# Side-chain substitutions in a minibinder against an SRPBCC domain-containing protein

The target is an SRPBCC domain-containing protein from Pseudomonadota.

Target sequence: MSEPHQNAFVIVREFSRPLAAVWKAWSDAGELQQWWGPKGCTIDVHRLEFQPGGIFHYSMNFPGAPAMWGRFNYRDIVAPQRIVWLNSFSNEQGGITRAPFAEACPLEIENTATFDGQGDRTTVTVRAVPFGATAAEVAFFQALKPSMVDGYGGTLDRLEAHLK

Starting binder sequence: SRERRLRRAAERLYRLLERVLERRGEPPPPDFPRSMFESLLGQDLEEAVDLAAGFARAYGPGSPEVEAEIEEARA

Predicted structure:
Amino acid sequence: MSEPHQNAFVIVREFSRPLAAVWKAWSDAGELQQWWGPKGCTIDVHRLEFQPGGIFHYSMNFPGAPAMWGRFNYRDIVAPQRIVWLNSFSNEQGGITRAPFAEACPLEIENTATFDGQGDRTTVTVRAVPFGATAAEVAFFQALKPSMVDGYGGTLDRLEAHLK
Amino acid sequence: SRERRLRRAAERLYRLLERVLERRGEPPPPDFPRSMFESLLGQDLEEAVDLAAGFARAYGPGSPEVEAEIEEARA
């Protein structure tokens, strides 16, 4: 069951590229390899099944740390306007795991990206909420919302640089 | 106070992460771990302690020194 709207994190960014180019950046393995992930990491795309029920499975490499793994489980895709996915940490086999550094982090976060093209510009809105989370996990998410400006914002900065 | 003690523990543990990286000749942590830590430090000191410990373990897995310092900071 989804959490109330007050639990949501929302970020909006405009890109100086047409809808098709921005959509490709989110839907193509070679593209995601170039930009996905937090600032300071490189990723390797291990699997991309860009369809409802499909999996995006990737490793994240941070200087000085063992690799961490992440995954999307795509819930819905309405090309080229909307993507809904559950994001979690992962093991190397693609299974869901908890965040290795924080037990209170929700196991899964539901993300919705929407894409609005106007000529040679595209506005992307990403909305994130805890999915199936305990009260403690919701509280943890709320306490981290200020940092999500940097986390999601940093990833979208990487997208902007990629699209230039 | 308990608040002051928790803040000191959290900051000590975040410095532990920085020292682990420094001893290995690695760059300091990226901005994102710092941003997460600062967000919790302003809102939930117990979770800030737990987060800082979690980062230190993630960067120094299996280190008895890291575990000993976490135990001392939480005492």

All structures and binding effects described here are predicted by computation, not measured.

## 1. E47F

With E47F, the binder is predicted to bind far worse. In the parent sequence, E47 lies in the binder's third helix and packs against target F140. An aromatic ring would seem a reasonable partner for F140, but the variant has no reliable bound arrangement, so contacts cannot explain the result. E47 is retained.

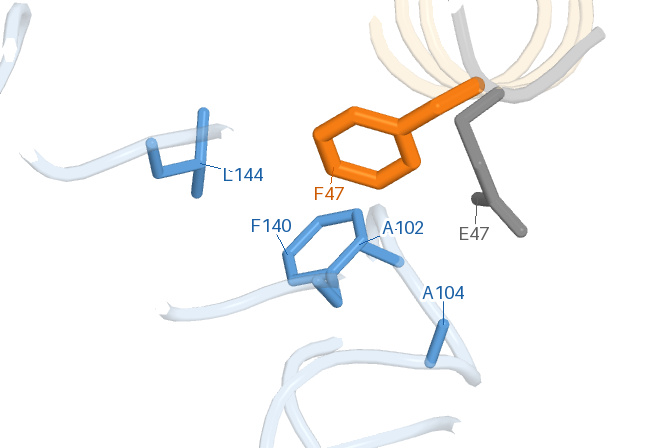
E47F overlaid on the parent pose near target A102, A104, F140 and L144, with the old side chain gray, the new one orange and target residues blue. Only one of the repeated predictions is pictured each time, with dashes for its possible hydrogen bonds; the text follows the consensus of the predictions, so the two can differ.

## 2. E47Q

E47Q leaves predicted binding essentially unchanged. Glutamine keeps the shape of glutamate without its charge and still packs against target F140, suggesting that this contact does not need the charge. Elsewhere, minor contacts are exchanged, with binder Y59 trading target G64 for M68. The parent sequence stays as it is.

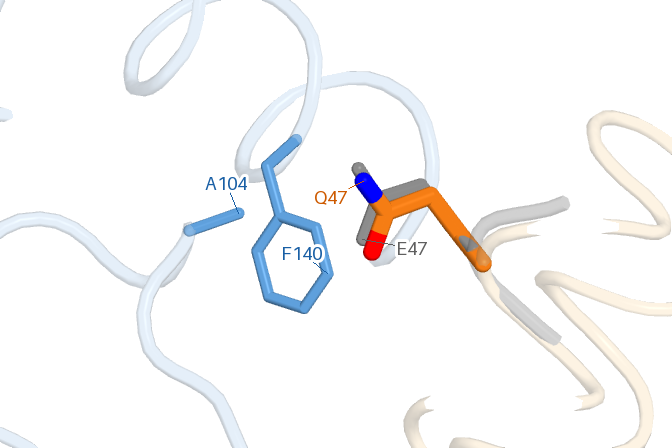
E47Q beside target A104 and F140.

## 3. D31E

The calculation strongly disfavors D31E. Binder D31, at the beginning of the second helix, has no persistent target contact, yet lengthening it by a methylene group leaves the complex poorly defined. Aspartate often stabilizes the start of a helix, so a local structural role is possible, though unproven. D31 is kept.

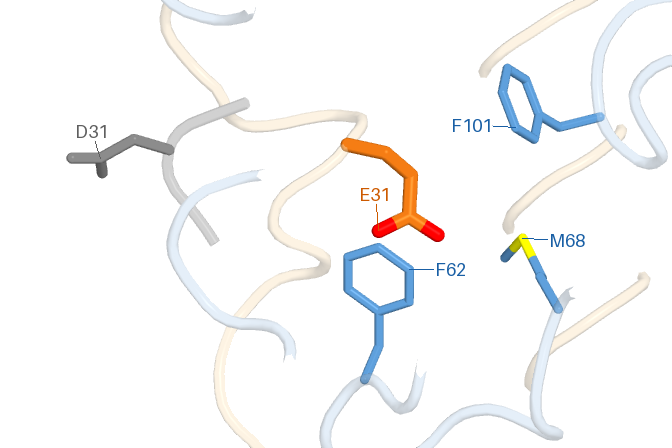
D31E overlaid on the parent pose, with target F62, M68 and F101.

## 4. M36N

Predicted binding is greatly reduced by M36N. From the second helix, binder M36 packs against target F101 and L144, a nonpolar surface suited to its long, flexible side chain. Asparagine is shorter and polar, and probably covers this surface poorly, although the variant gives no dependable complex to inspect. Methionine stays.

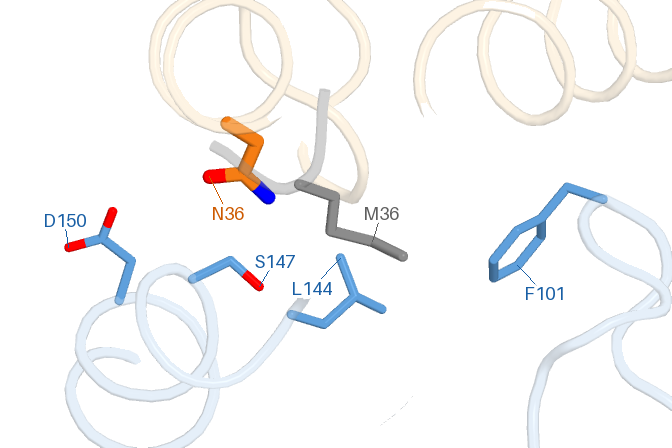
M36N overlaid on the parent pose, with target F101, L144, S147 and D150.

## 5. E47Y

The modelled interface deteriorates sharply with E47Y. As with phenylalanine, replacing the binder glutamate that rests on target F140 leaves the binder's placement uncertain. Neither aromatic residue helps as a lone substitution in this parent sequence, for reasons the contacts do not reveal, and E47 remains.

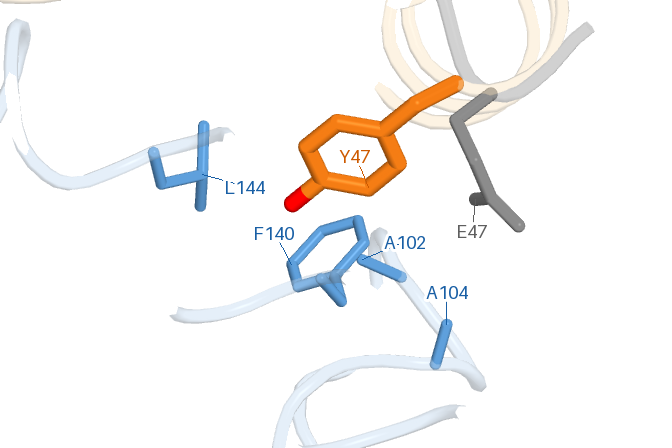
E47Y overlaid on the parent pose, with target A102, A104, F140 and L144.

## 6. M36L and A58M

Together, M36L and A58M are strongly disfavored by the calculation. Leucine puts a shorter, branched side chain where binder M36 meets target F101 and L144. Methionine enlarges binder A58, a third-helix residue that only grazes target P66. No trustworthy complex emerges, and the loss cannot be assigned to either substitution. Both are dropped.

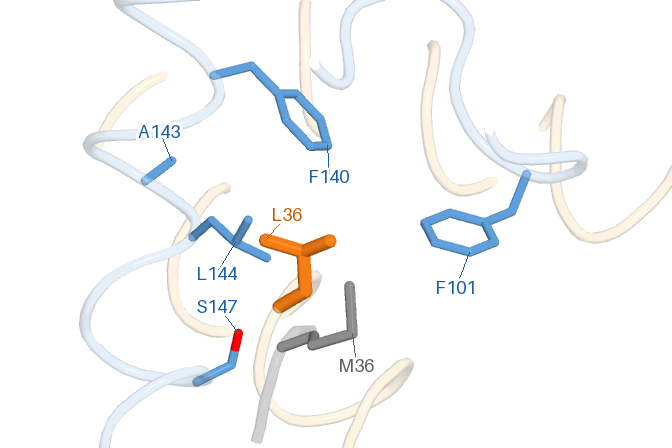
M36L with target F101, F140, A143, L144 and S147.

## 7. G54I

The G54I variant is predicted to bind much worse. Binder G54, in the third helix, makes only glancing contact with target F101. A bulky, β-branched isoleucine may crowd that target loop or the binder's own helices, but the bound arrangement is too uncertain to tell. Glycine is retained.

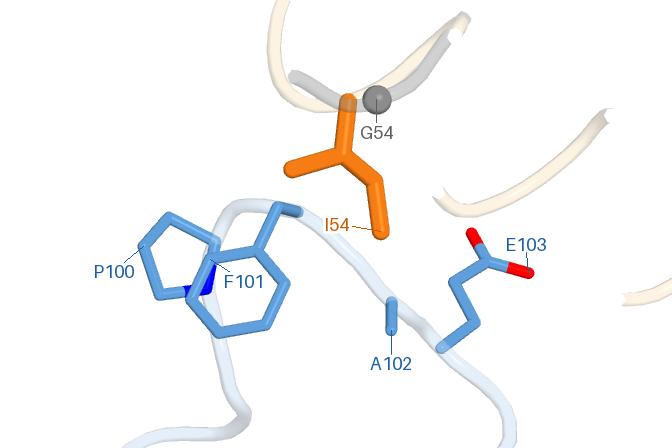
G54I overlaid on the parent pose, with target P100, F101, A102 and E103.

## 8. P29L and E47F

When P29L and E47F are combined, the modelled interface improves greatly. Position 29, in the loop before the binder's second helix, has no lasting target contact as either proline or leucine. F47 keeps the contact with target F140 and adds A104 and A139, a nonpolar patch well matched to a phenyl ring.

The binder also shifts on the target. Its F32 moves from target G151 to F62, its P27 gains G64 and its S39 packs against S147, while binder R24 loses a hydrogen bond to the backbone of target G64.

Since E47F alone is strongly disfavored, its effect depends on position 29. Removing proline's backbone constraint may permit a pose that accommodates the ring, but P29L is not tested alone, so its independent contribution is unknown. This variant becomes the parent sequence.

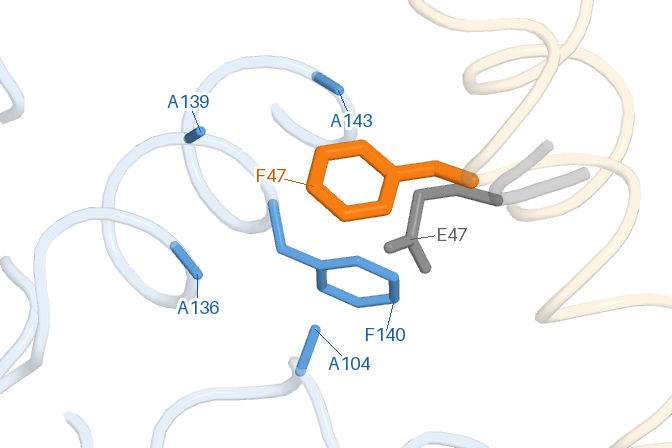
E47F with target A104, A136, A139, F140 and A143.

## 9. L40A

L40A greatly reduces predicted binding. Binder L40, in the second helix, packs against F140, A143 and L144 on a target helix, whereas alanine only brushes L144. Binder F47 picks up A143, but this apparently cannot make up for the lost hydrophobic packing. Leucine is kept.

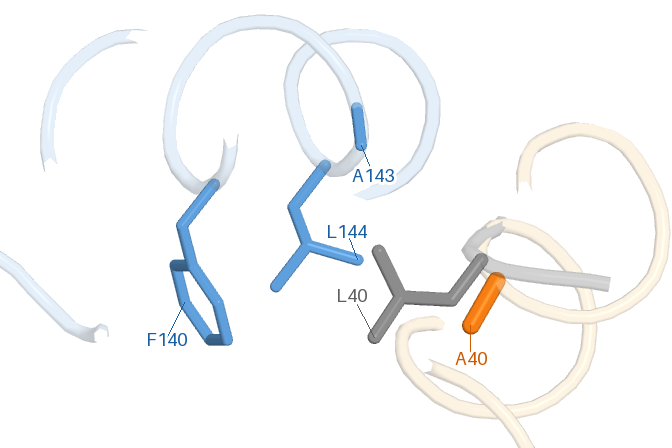
L40A with target F140, A143 and L144.

## 10. S39Q

The calculation disfavors S39Q by a wide margin. Binder S39, in the second helix, hydrogen-bonds to the target backbone at A143 and S147. Glutamine packs against target L144, P146 and S147 but makes neither bond, and binder F32 loses target F62. A short hydroxyl side chain seems to suit this close approach to the backbone better than a long amide. S39 stays.

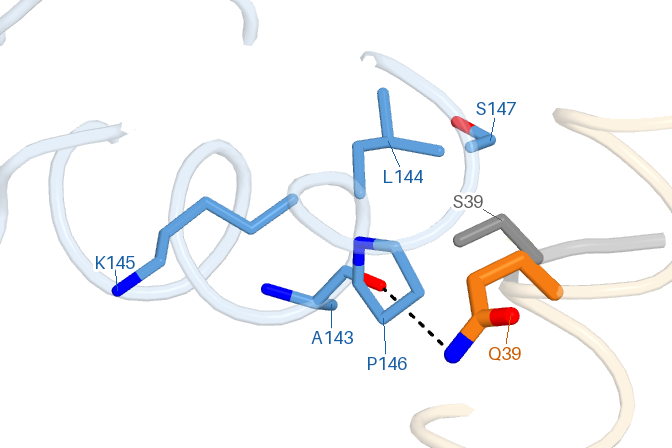
S39Q with target A143, L144, K145, P146 and S147.

## 11. S35E and S39P

With S35E and S39P, the binder is predicted to bind far worse. Binder S35, in the second helix, hydrogen-bonds to target D150; glutamate loses this bond and only skims target K39. Binder P39 packs against target P146 and S147 without serine's hydrogen bonds. The pose shifts, and binder L40 loses target F140.

Charge repulsion from D150 and helix distortion by proline are both plausible causes, but this variant cannot separate them. Both serines are retained.

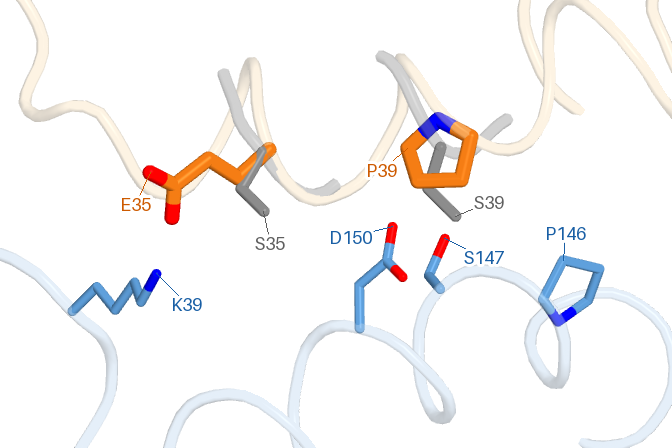
S39P and S35E with target K39, P146, S147 and D150, the old binder overlaid on the new pose.

## 12. P33A

Predicted binding is improved by P33A. Neither proline nor alanine at this position, early in the binder's second helix, makes a stable target contact. However, neighboring F32 gains target M68, while binder P27 loses target P63. The benefit is presumably indirect, with alanine letting the helix present F32 more favorably. P33A joins the parent sequence.

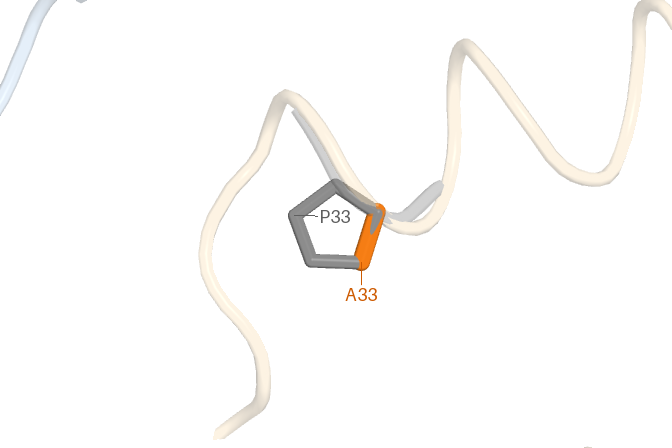
P33A, with no target residue near enough to be drawn.

## 13. S35V

Predicted binding is about the same with S35V. Valine gives up the hydrogen bond from binder S35 to target D150 and instead packs against target S147 and D150. The bond therefore appears replaceable by packing from a small, uncharged side chain. With no clear gain, the parent sequence keeps serine.

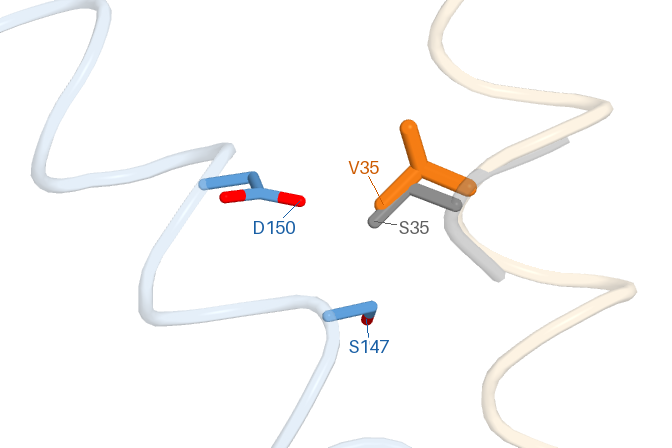
S35V with target S147 and D150.

## 14. F55A

The modelled interface deteriorates with F55A. Binder F55, in the third helix, packs against target F101, which alanine can scarcely reach. Binder Y59 gains a contact with F101, perhaps explaining why the loss is smaller than for L40A. A large nonpolar side chain seems useful here, and F55 remains.

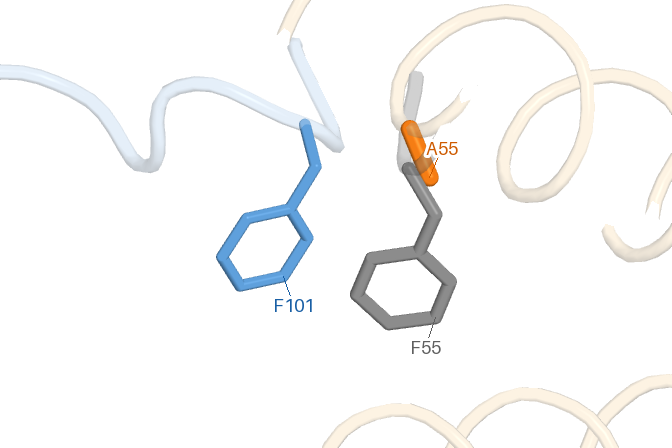
F55A beside target F101.

## 15. P30E

P30E is predicted to make binding much worse. Binder P30, in the loop before the second helix, packs its ring against target F62. Glutamate substitutes a charged, flexible side chain and frees the backbone. Either effect could matter, but the variant has no well-defined complex to distinguish them. Proline is kept.

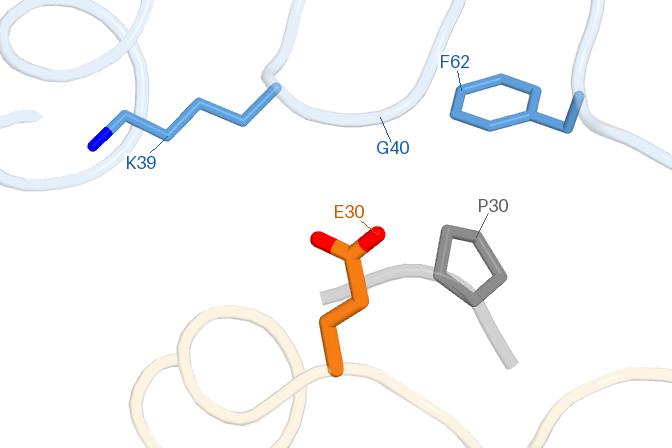
P30E overlaid on the parent pose, with target K39, G40 and F62.

## 16. L40E and F47L

The pair L40E and F47L greatly reduces predicted binding. Of the target residues that binder L40 covers, E40 keeps only L144, losing F140 and A143. Binder L47 retains target F140 but trades A139 for A143. Binder S39 also loses its hydrogen bond to the A143 backbone.

A charge on this nonpolar surface is a likely liability, consistent with the need for packing suggested by L40A, although the smaller residue at position 47 may contribute too. Neither substitution is carried forward.

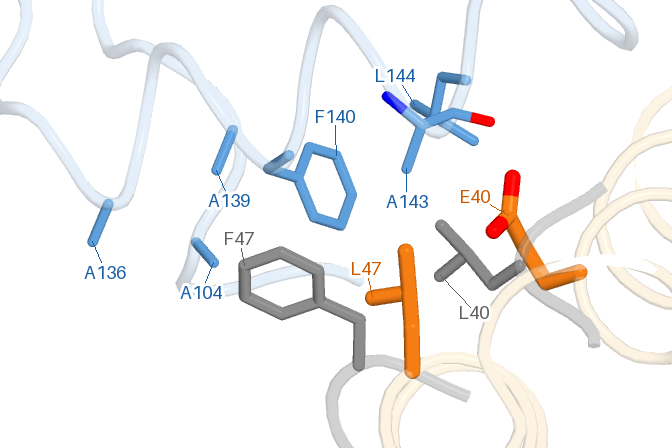
F47L and L40E with target A104, A136, A139, F140, A143 and L144.

## 17. A58F

With A58F, the modelled interface improves. In the current parent sequence, binder A58 lies just at the edge of contact with target P100 and F101. Phenylalanine packs against both and extends to target P66 and M68, while binder Y59 also gains P66. The ring probably fills space that alanine leaves open among these nonpolar side chains. A58F is retained.

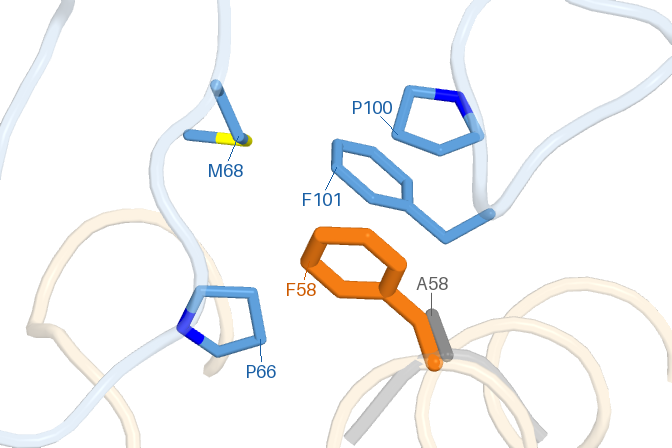
A58F with target P66, M68, P100 and F101.

## The final design and what the target favors

The best design carries P29L, P33A, E47F and A58F. It has a confidently modelled interface and is predicted to bind far better than the starting binder.

Final binder sequence: SRERRLRRAAERLYRLLERVLERRGEPPLPDFARSMFESLLGQDLEFAVDLAAGFARFYGPGSPEVEAEIEEARA

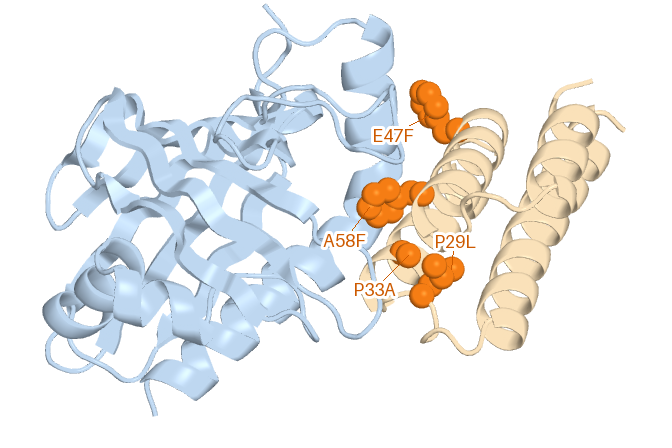
The final complex, with the target pale blue, the binder pale orange and side chains that differ from the start shown as orange spheres.

The predictions favor broad nonpolar coverage of the target. On the helix bearing target F140, A143 and L144, they favor leucine at binder position 40, joined by phenylalanine at 47 when L29 is also present. Around target F101, the preferred binder residues are M36 and the aromatic F55 and F58, with F58 also reaching target P66, M68 and P100. Binder P30 and F32 cover target F62.

The polar contacts favor small side chains. Serine at binder position 39 bonds to the target backbone, while position 35 accepts serine or valine beside target D150. Away from direct contact, the calculation prefers alanine to proline at binder position 33 and aspartate to glutamate at 31.

Within the binder, the predictions argue against truncating L40 or F55, replacing M36 with a short polar residue, enlarging S39 or G54, and exchanging P30 for glutamate. They also argue against an aromatic residue at position 47 while P29 remains: a side chain that complements the target may still depend on a change elsewhere in the binder.